The target was the ribosome-associated translation inhibitor RaiA from Acetobacteraceae.

Target sequence: MQPKPPTDGDAASRIIVSGHQVDVGDALRAHATEQLEALGRKYFDKAEDATCTFSRTGKGGFGCTIRVHSGRGLYFDGEAEHAAAPGAFAQALEHVAKQLRRRKRELREDKPVNPTRDGVL

Starting minibinder: SDNYSVAEMAGLFIAAMESFSPEAERRFARLLRRHQRRDPGFARRVYDALPEEYKEVFRFFLRIYFGPNQ

Predicted structure:
């Protein structure tokens, strides 16, 4: 018998939004959390883990680093700087989204990259 | 009559967000609530006046401090 009960904990995403030496407010944390949840629902068939860290750049701007770990053991990283913290988040998220779109396209083709005709080694 | 214009309130929201201060965020919420009570639609006009980078964050701010309905 397989006694491992399916808990919804395995299906639930774990998303952490934090600041490096800054305290992320509720509005920005909620926005970032929802966007990362939506990203996971769009690209993953299993729950994702994600971290999103905001920082100051020392030049009066902000940085954002996003790391996404899929339930299939894949990692996707994005980072950006912007004069506004939400802008840094948006650009970092777009970098992750581009990687996910590329990966999804590769999986849809359902075949290995095809070296048949040209790139033969 | 309000103490702050729509444009001034948009600037105050940006400053609160850039401070990374939950206290500044709550102070802004009380200020916006006062304006909204006297002028329905004020918060919507602040939203419209915000730079694009801040519009979605403001929507979540409203959800947190003004309830779930839009």
């Amino acid at each position: 018998m397989q006694p491992k009960p399916p808990t919804d904990g395995d299906a639930a995403s774990r998303i952490i939004v934090s600041g490096h030496q800054v305290d992320v407010g509720d509005a920005l944390r909620a926005h970032a959390t929802e966007q990362l949840e939506a990203l996971g629902r769009k690209y993953f068939d299993k729950a994702e883990d994600a971290t999103c860290t905001f920082s100051r750049t020392g030049k009066g701007g902000f940085g954002c680093t996003i790391r996404v770990h899929s339930g299939r053991g894949l990692y996707f990283d994005g980072e950006a700087e912007h004069a506004a913290a939400p802008g840094a988040f948006a650009q970092a998220l777009e970098h992750v989204a581009k990687q996910l779109r590329r990966r999804k396209r590769e999986l849809r083709e359902d075949k290995p990259v095809n070296p048949t005709r040209d790139g033969v080694l | 009559s309000d103490n702050y214009s729509v444009a001034e309130m948009a600037g105050l929201f940006i400053a609160a967000m850039e401070s990374f201060s939950p206290e500044a965020e709550r102070r802004f919420a009380r200020l916006l609530r006062r304006h909204q009570r006297r002028d329905p639609g004020f918060a919507r006009r602040v939203y419209d006046a915000l730079p694009e980078e801040y519009k979605e964050v403001f929507r979540f701010f409203l959800r947190i401090y003004f309830g779930p309905n839009q």

All structures here were computed, so every effect on binding is a prediction rather than a measurement.

The first design made the swap F60I in binder helix 4, where the phenylalanine lay against A30, H31 and E34 of a target helix. The model suggested that this left affinity lower than before, so the starting binder remained the parent sequence, the best so far and the base for the next swap. The variant could not be placed reliably, leaving the cause unclear.

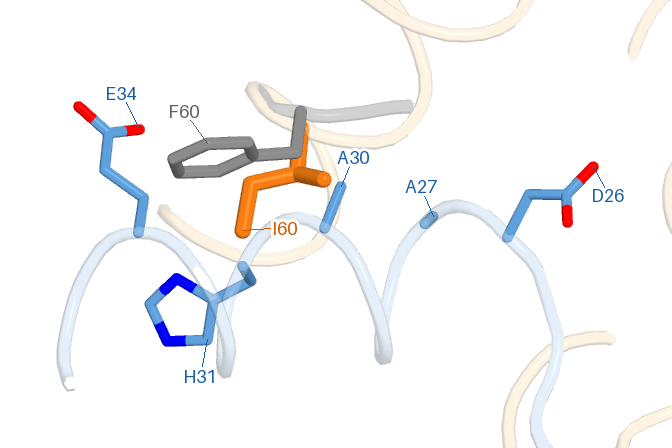
F60I laid onto the parent's pose, with the old side chain gray, the new one orange and target residues, including A30, H31 and E34, blue. These views use one predicted model apiece and draw its polar contacts as dashes; the text counts only contacts that most of the models share.

F20W changed a binder loop residue that touched target V22, D23, V24 and F62. Placed in the parent sequence, it shifted predicted binding unfavorably and was dropped. No dependable pose emerged; the indole may have been too bulky for this space between a target loop and strand.

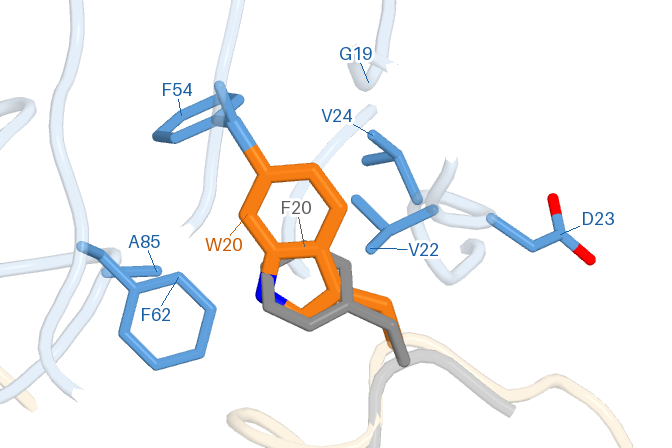
F20W beside target V22, D23, V24 and F62.

F60T replaced the binder ring resting on target A30, H31 and E34. This design's engagement with the target was predicted to intensify, and it became the parent sequence. Threonine kept A30 and H31 but no longer reached E34. Since isoleucine had fared worse, threonine's smaller size or hydroxyl probably mattered more than the branching they share.

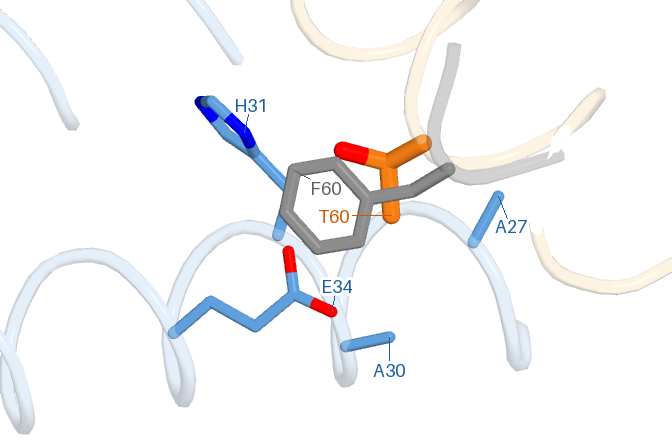
F60T against target A27, A30, H31 and E34.

E25Y, in binder helix 2, replaced a glutamate that touched target G25, D26 and A27 and hydrogen-bonded to the backbone of the last two. The modeled interface was much less stable, and the swap was discarded. Tyrosine gave no trustworthy pose. A carboxylate suits the exposed backbone amides at the start of a helix, which may have outweighed repulsion from target D26.

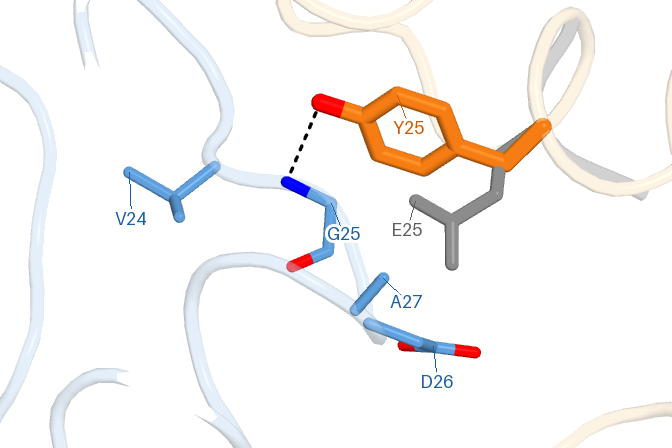
E25Y near target G25, D26 and A27.

In binder helix 1, E18Y altered a residue that leaned on target F62 and made a backbone hydrogen bond to target R56. Per the model, it probably lowered affinity sharply, and the parent sequence stood. With the variant's placement uncertain, no contacts could account for the loss.

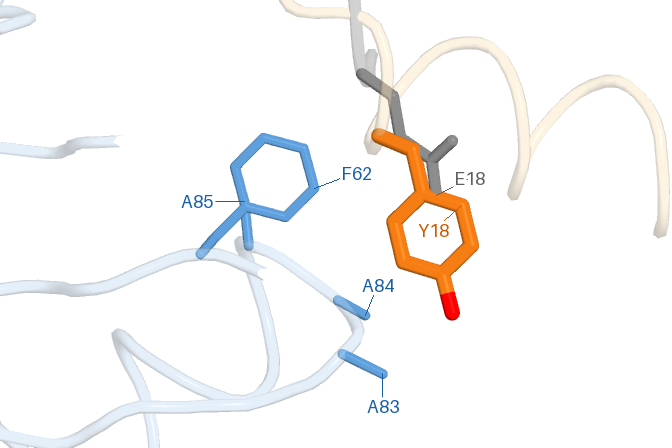
E18Y near target F62, A83, A84 and A85.

E25N put a shorter, neutral side chain in place of the binder glutamate bonded to the backbone of target D26 and A27. Predicted binding was far lower, and the design was set aside. It had no reliable pose. Asparagine removed the like charge beside D26, but perhaps lacked the reach or charge to hold those amides.

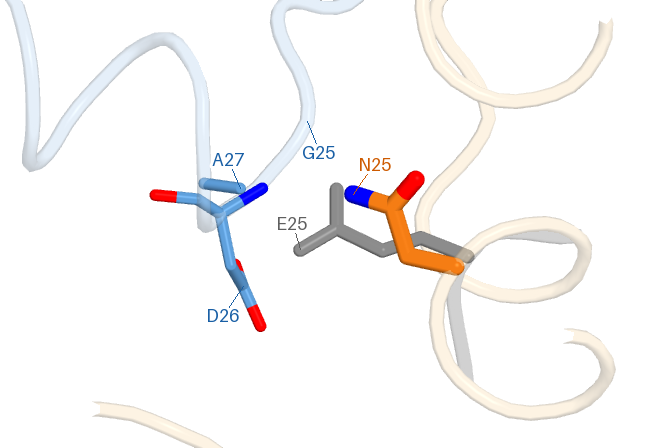
E25N beside target G25, D26 and A27.

F20M changed the binder's loop phenylalanine, which in this parent touched target V22, F54, F62 and A85. The model pointed to higher affinity, and the swap was carried forward. Methionine retained V22 and F62 and traded the others for target D23, V24 and L28. A flexible hydrophobic chain plausibly followed this surface better than either aromatic side chain.

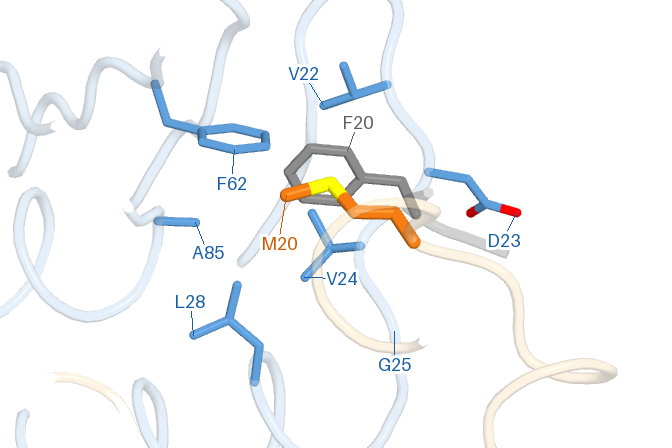
F20M among target V22, D23, V24, L28 and F62.

E56Y replaced a glutamate in binder helix 4 that rested on target H31. In the parent sequence, it moved computed binding unfavorably and was not kept. Tyrosine also lay against H31, so its extra bulk apparently bought no new partner, although that alone did not explain the decline.

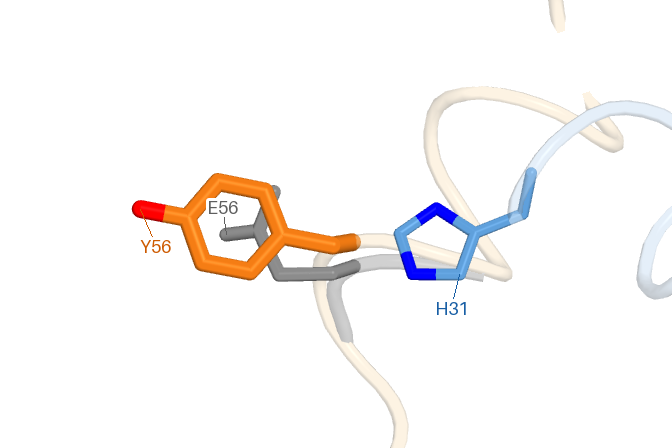
E56Y beside target H31.

V57A trimmed a valine in binder helix 4 that nestled among target A27, L28, H31 and P86. Engagement was predicted to fade markedly, so valine stayed. The model found no convincing placement for the variant. Alanine was probably too small to fill the space between the two target helices.

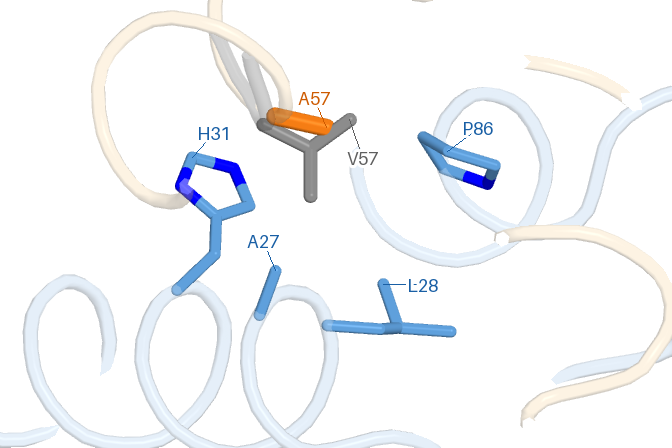
V57A laid onto the parent's pose, among target A27, L28, H31 and P86.

E25S substituted a small hydroxyl side chain for the binder glutamate that held the backbone of target D26 and A27. The interface was expected to be far less stable, and the swap was rejected. Again no pose was dependable. Serine, asparagine and tyrosine can all form hydrogen bonds, so the site seemed to need glutamate's particular length and charge.

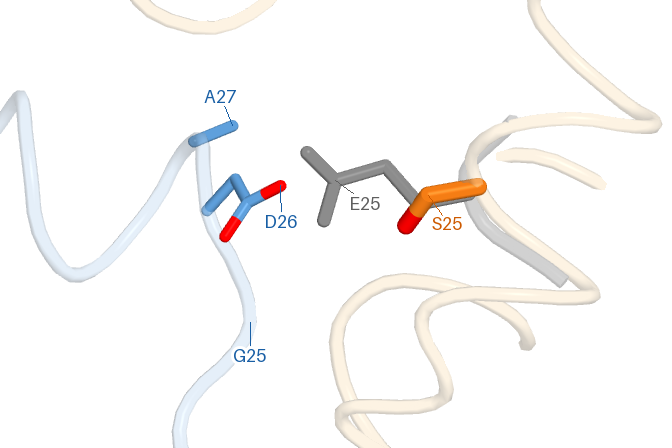
E25S laid onto the parent's pose, near target G25, D26 and A27.

F61L changed a residue of binder helix 4 whose partner was target A27. According to the model, it probably boosted affinity, and it joined the parent sequence. Leucine still touched A27; binder T60 now reached A27 too, while binder V57 lost target H31. The smaller side chain may have let the helix settle more comfortably around A27.

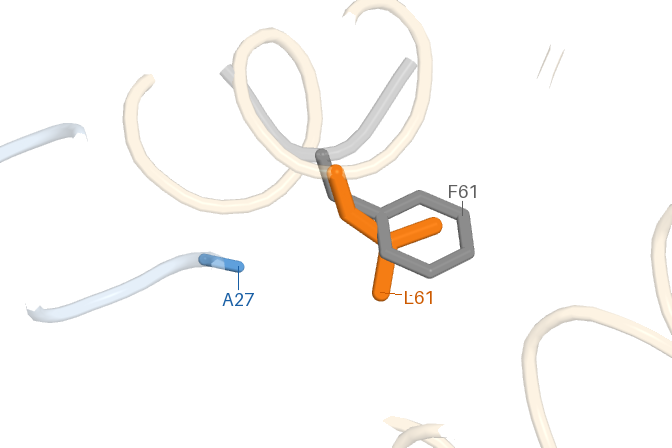
F61L against target A27.

E56S shortened the binder glutamate lying on target H31. Computed binding for this design was much lower, and it went no further. Serine only grazed H31, the binder shifted position, and binder I64 lost target A30. Serine's polarity and modest helix preference together may have unsettled this part of helix 4.

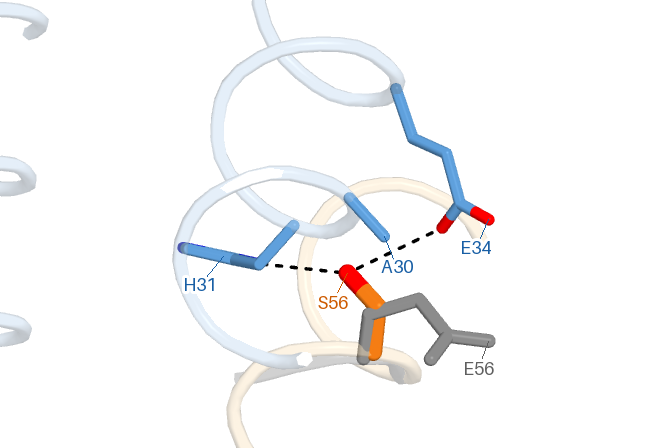
E56S near target A30, H31 and E34, with the parent binder laid onto the new pose.

E18L replaced the binder glutamate that made a backbone hydrogen bond to target R56. The model put affinity far below the parent's, and glutamate was retained. Leucine touched target A84 instead of bonding to R56, and binder V57 regained target H31. Taken with E18Y, this suggested that a greasier side chain was a poor exchange for the arrangement glutamate supported.

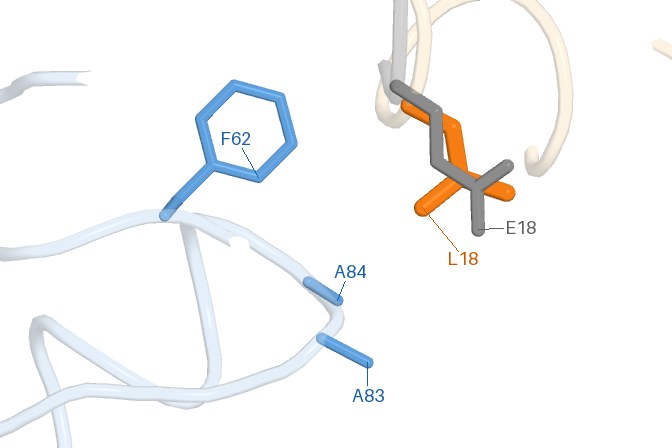
E18L near target F62, A83 and A84.

The double swap E25M/T60W changed both the binder glutamate bonded to target D26 and A27 and the binder threonine touching target A27, A30 and H31. Together they shifted predicted binding very unfavorably, and neither was kept. There was no reliable pose. Lost hydrogen bonds and crowding by tryptophan were both plausible causes, but their effects could not be separated.

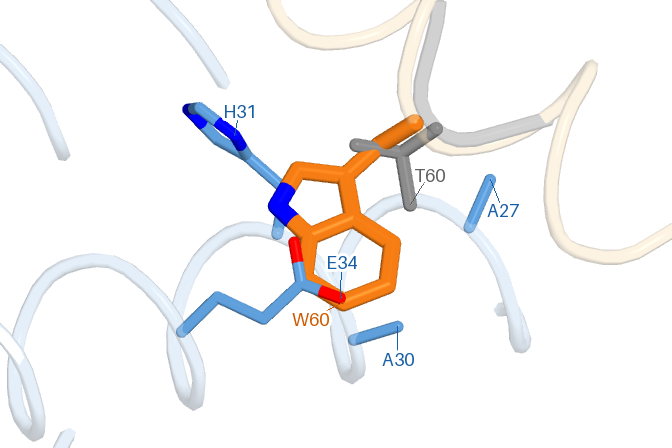
T60W laid onto the parent's pose, against target A27, A30, H31 and E34.

E56V exchanged the binder glutamate on target H31 for a branched hydrophobic residue. Modeled engagement remained about steady, and the parent sequence was left unchanged. Valine maintained the H31 contact, implying that this position did not require a negative charge.

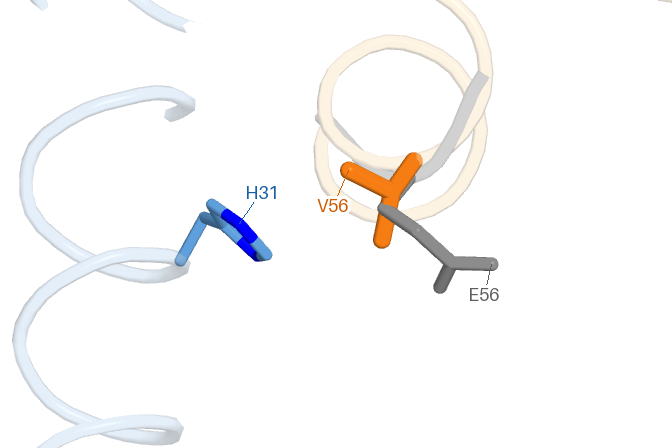
E56V beside target H31.

I14V/E56A paired a swap in binder helix 1, where I14 had no consistent target contact, with another at the glutamate touching target H31. The predicted interface was more stable, and both swaps entered the parent sequence. Binder V14 still had no steady partner, and A56 only brushed H31. Alanine might have steadied helix 4, or valine eased the binder's internal packing, but neither could be credited alone.

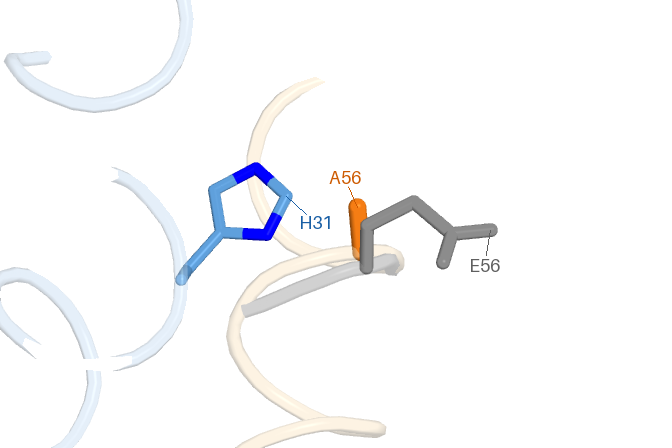
E56A beside target H31.

A56S added a hydroxyl to the binder alanine that skimmed target H31. Per the model, affinity probably fell steeply, so alanine stayed. The variant could not be placed with confidence. Serine had now fared badly in two backgrounds, and neither small size nor weak helix preference was a sufficient explanation, given that alanine and valine were tolerated.

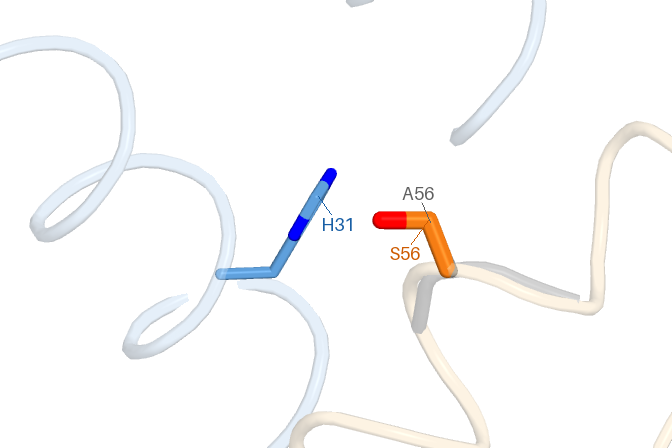
A56S laid onto the parent's pose, beside target H31.

E53R reversed the charge of a residue in binder helix 4 that lay against target H82. Predicted binding was far lower, and the swap was dropped. Arginine still touched H82, and binder M20 and V57 picked up target F54 and H31, respectively, but binder E18 lost its backbone bond to target R56. As with E18L, added packing apparently failed to compensate for that change.

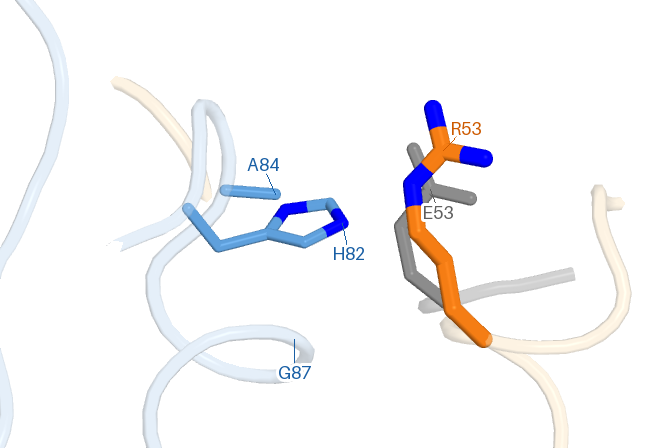
E53R near target H82, A84 and G87.

T60F restored the original phenylalanine where the binder's threonine touched target A27, A30 and H31. The model suggested much lower affinity, and threonine was retained. The ring kept those partners and added target E34, while binder V57 regained H31 and binder L61 lost A27. Its bulk may have tilted helix 4 away from A27.

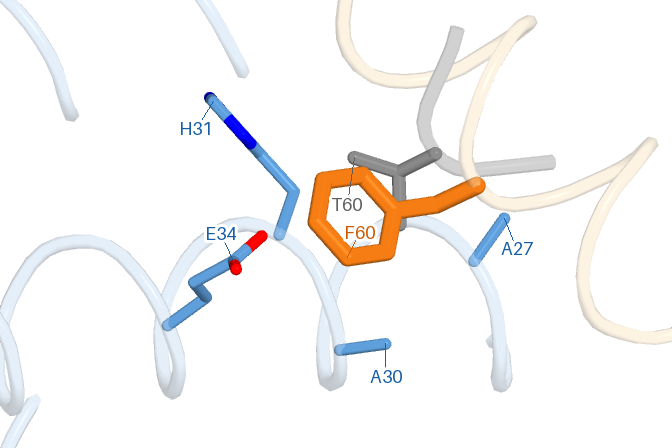
T60F against target A27, A30, H31 and E34.

The best design overall carried I14V/F20M/E56A/F60T/F61L. It was predicted to bind far better than the starting minibinder, and its interface was modeled with confidence.

Final sequence: SDNYSVAEMAGLFVAAMESMSPEAERRFARLLRRHQRRDPGFARRVYDALPEEYKAVFRTLLRIYFGPNQ

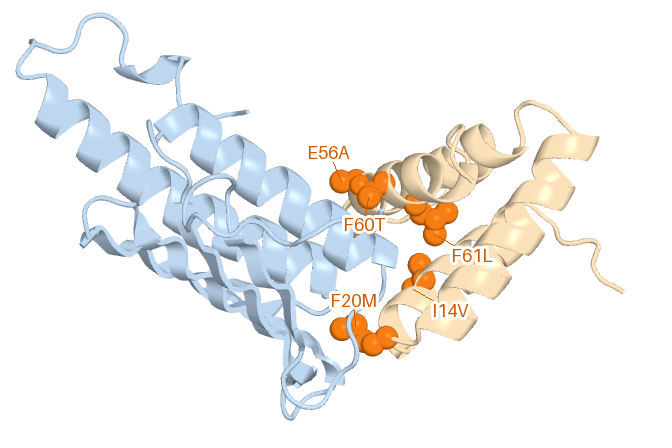
The final complex, with the target pale blue, the binder pale orange and the side chains changed from the start as orange spheres.

Taken together, the predictions favored a binder gathered around the start of the target helix bearing D26 and A27. They favored glutamate at binder position 25, hydrogen-bonded to that backbone despite the neighboring negative charge, and valine at 57, set among target A27, L28 and P86. Nearby, they preferred smaller side chains to phenylalanine: threonine at binder position 60 over target A27, A30 and H31, and leucine at 61 on A27. Flexible methionine at binder position 20 best suited target V22, D23, V24 and F62.

They also favored keeping binder E18, with its backbone bond to target R56, and binder E53, against target H82. Binder position 56 accepted glutamate, valine or alanine, the last tested only alongside I14V. The remaining contacts were never varied: binder P22 on target D23, binder Y54 on target A84 and P86, binder I64 on target D26 and A27, and a salt bridge from binder R63 to target E34.

On the binder, the predictions argued against replacing E25, shrinking V57, or using tyrosine or leucine at 18, tryptophan at 20, arginine at 53, serine or tyrosine at 56, and isoleucine or phenylalanine at 60. Touching more of the target did not reliably improve predicted binding, particularly when an existing backbone bond or contact with target A27 was lost in exchange.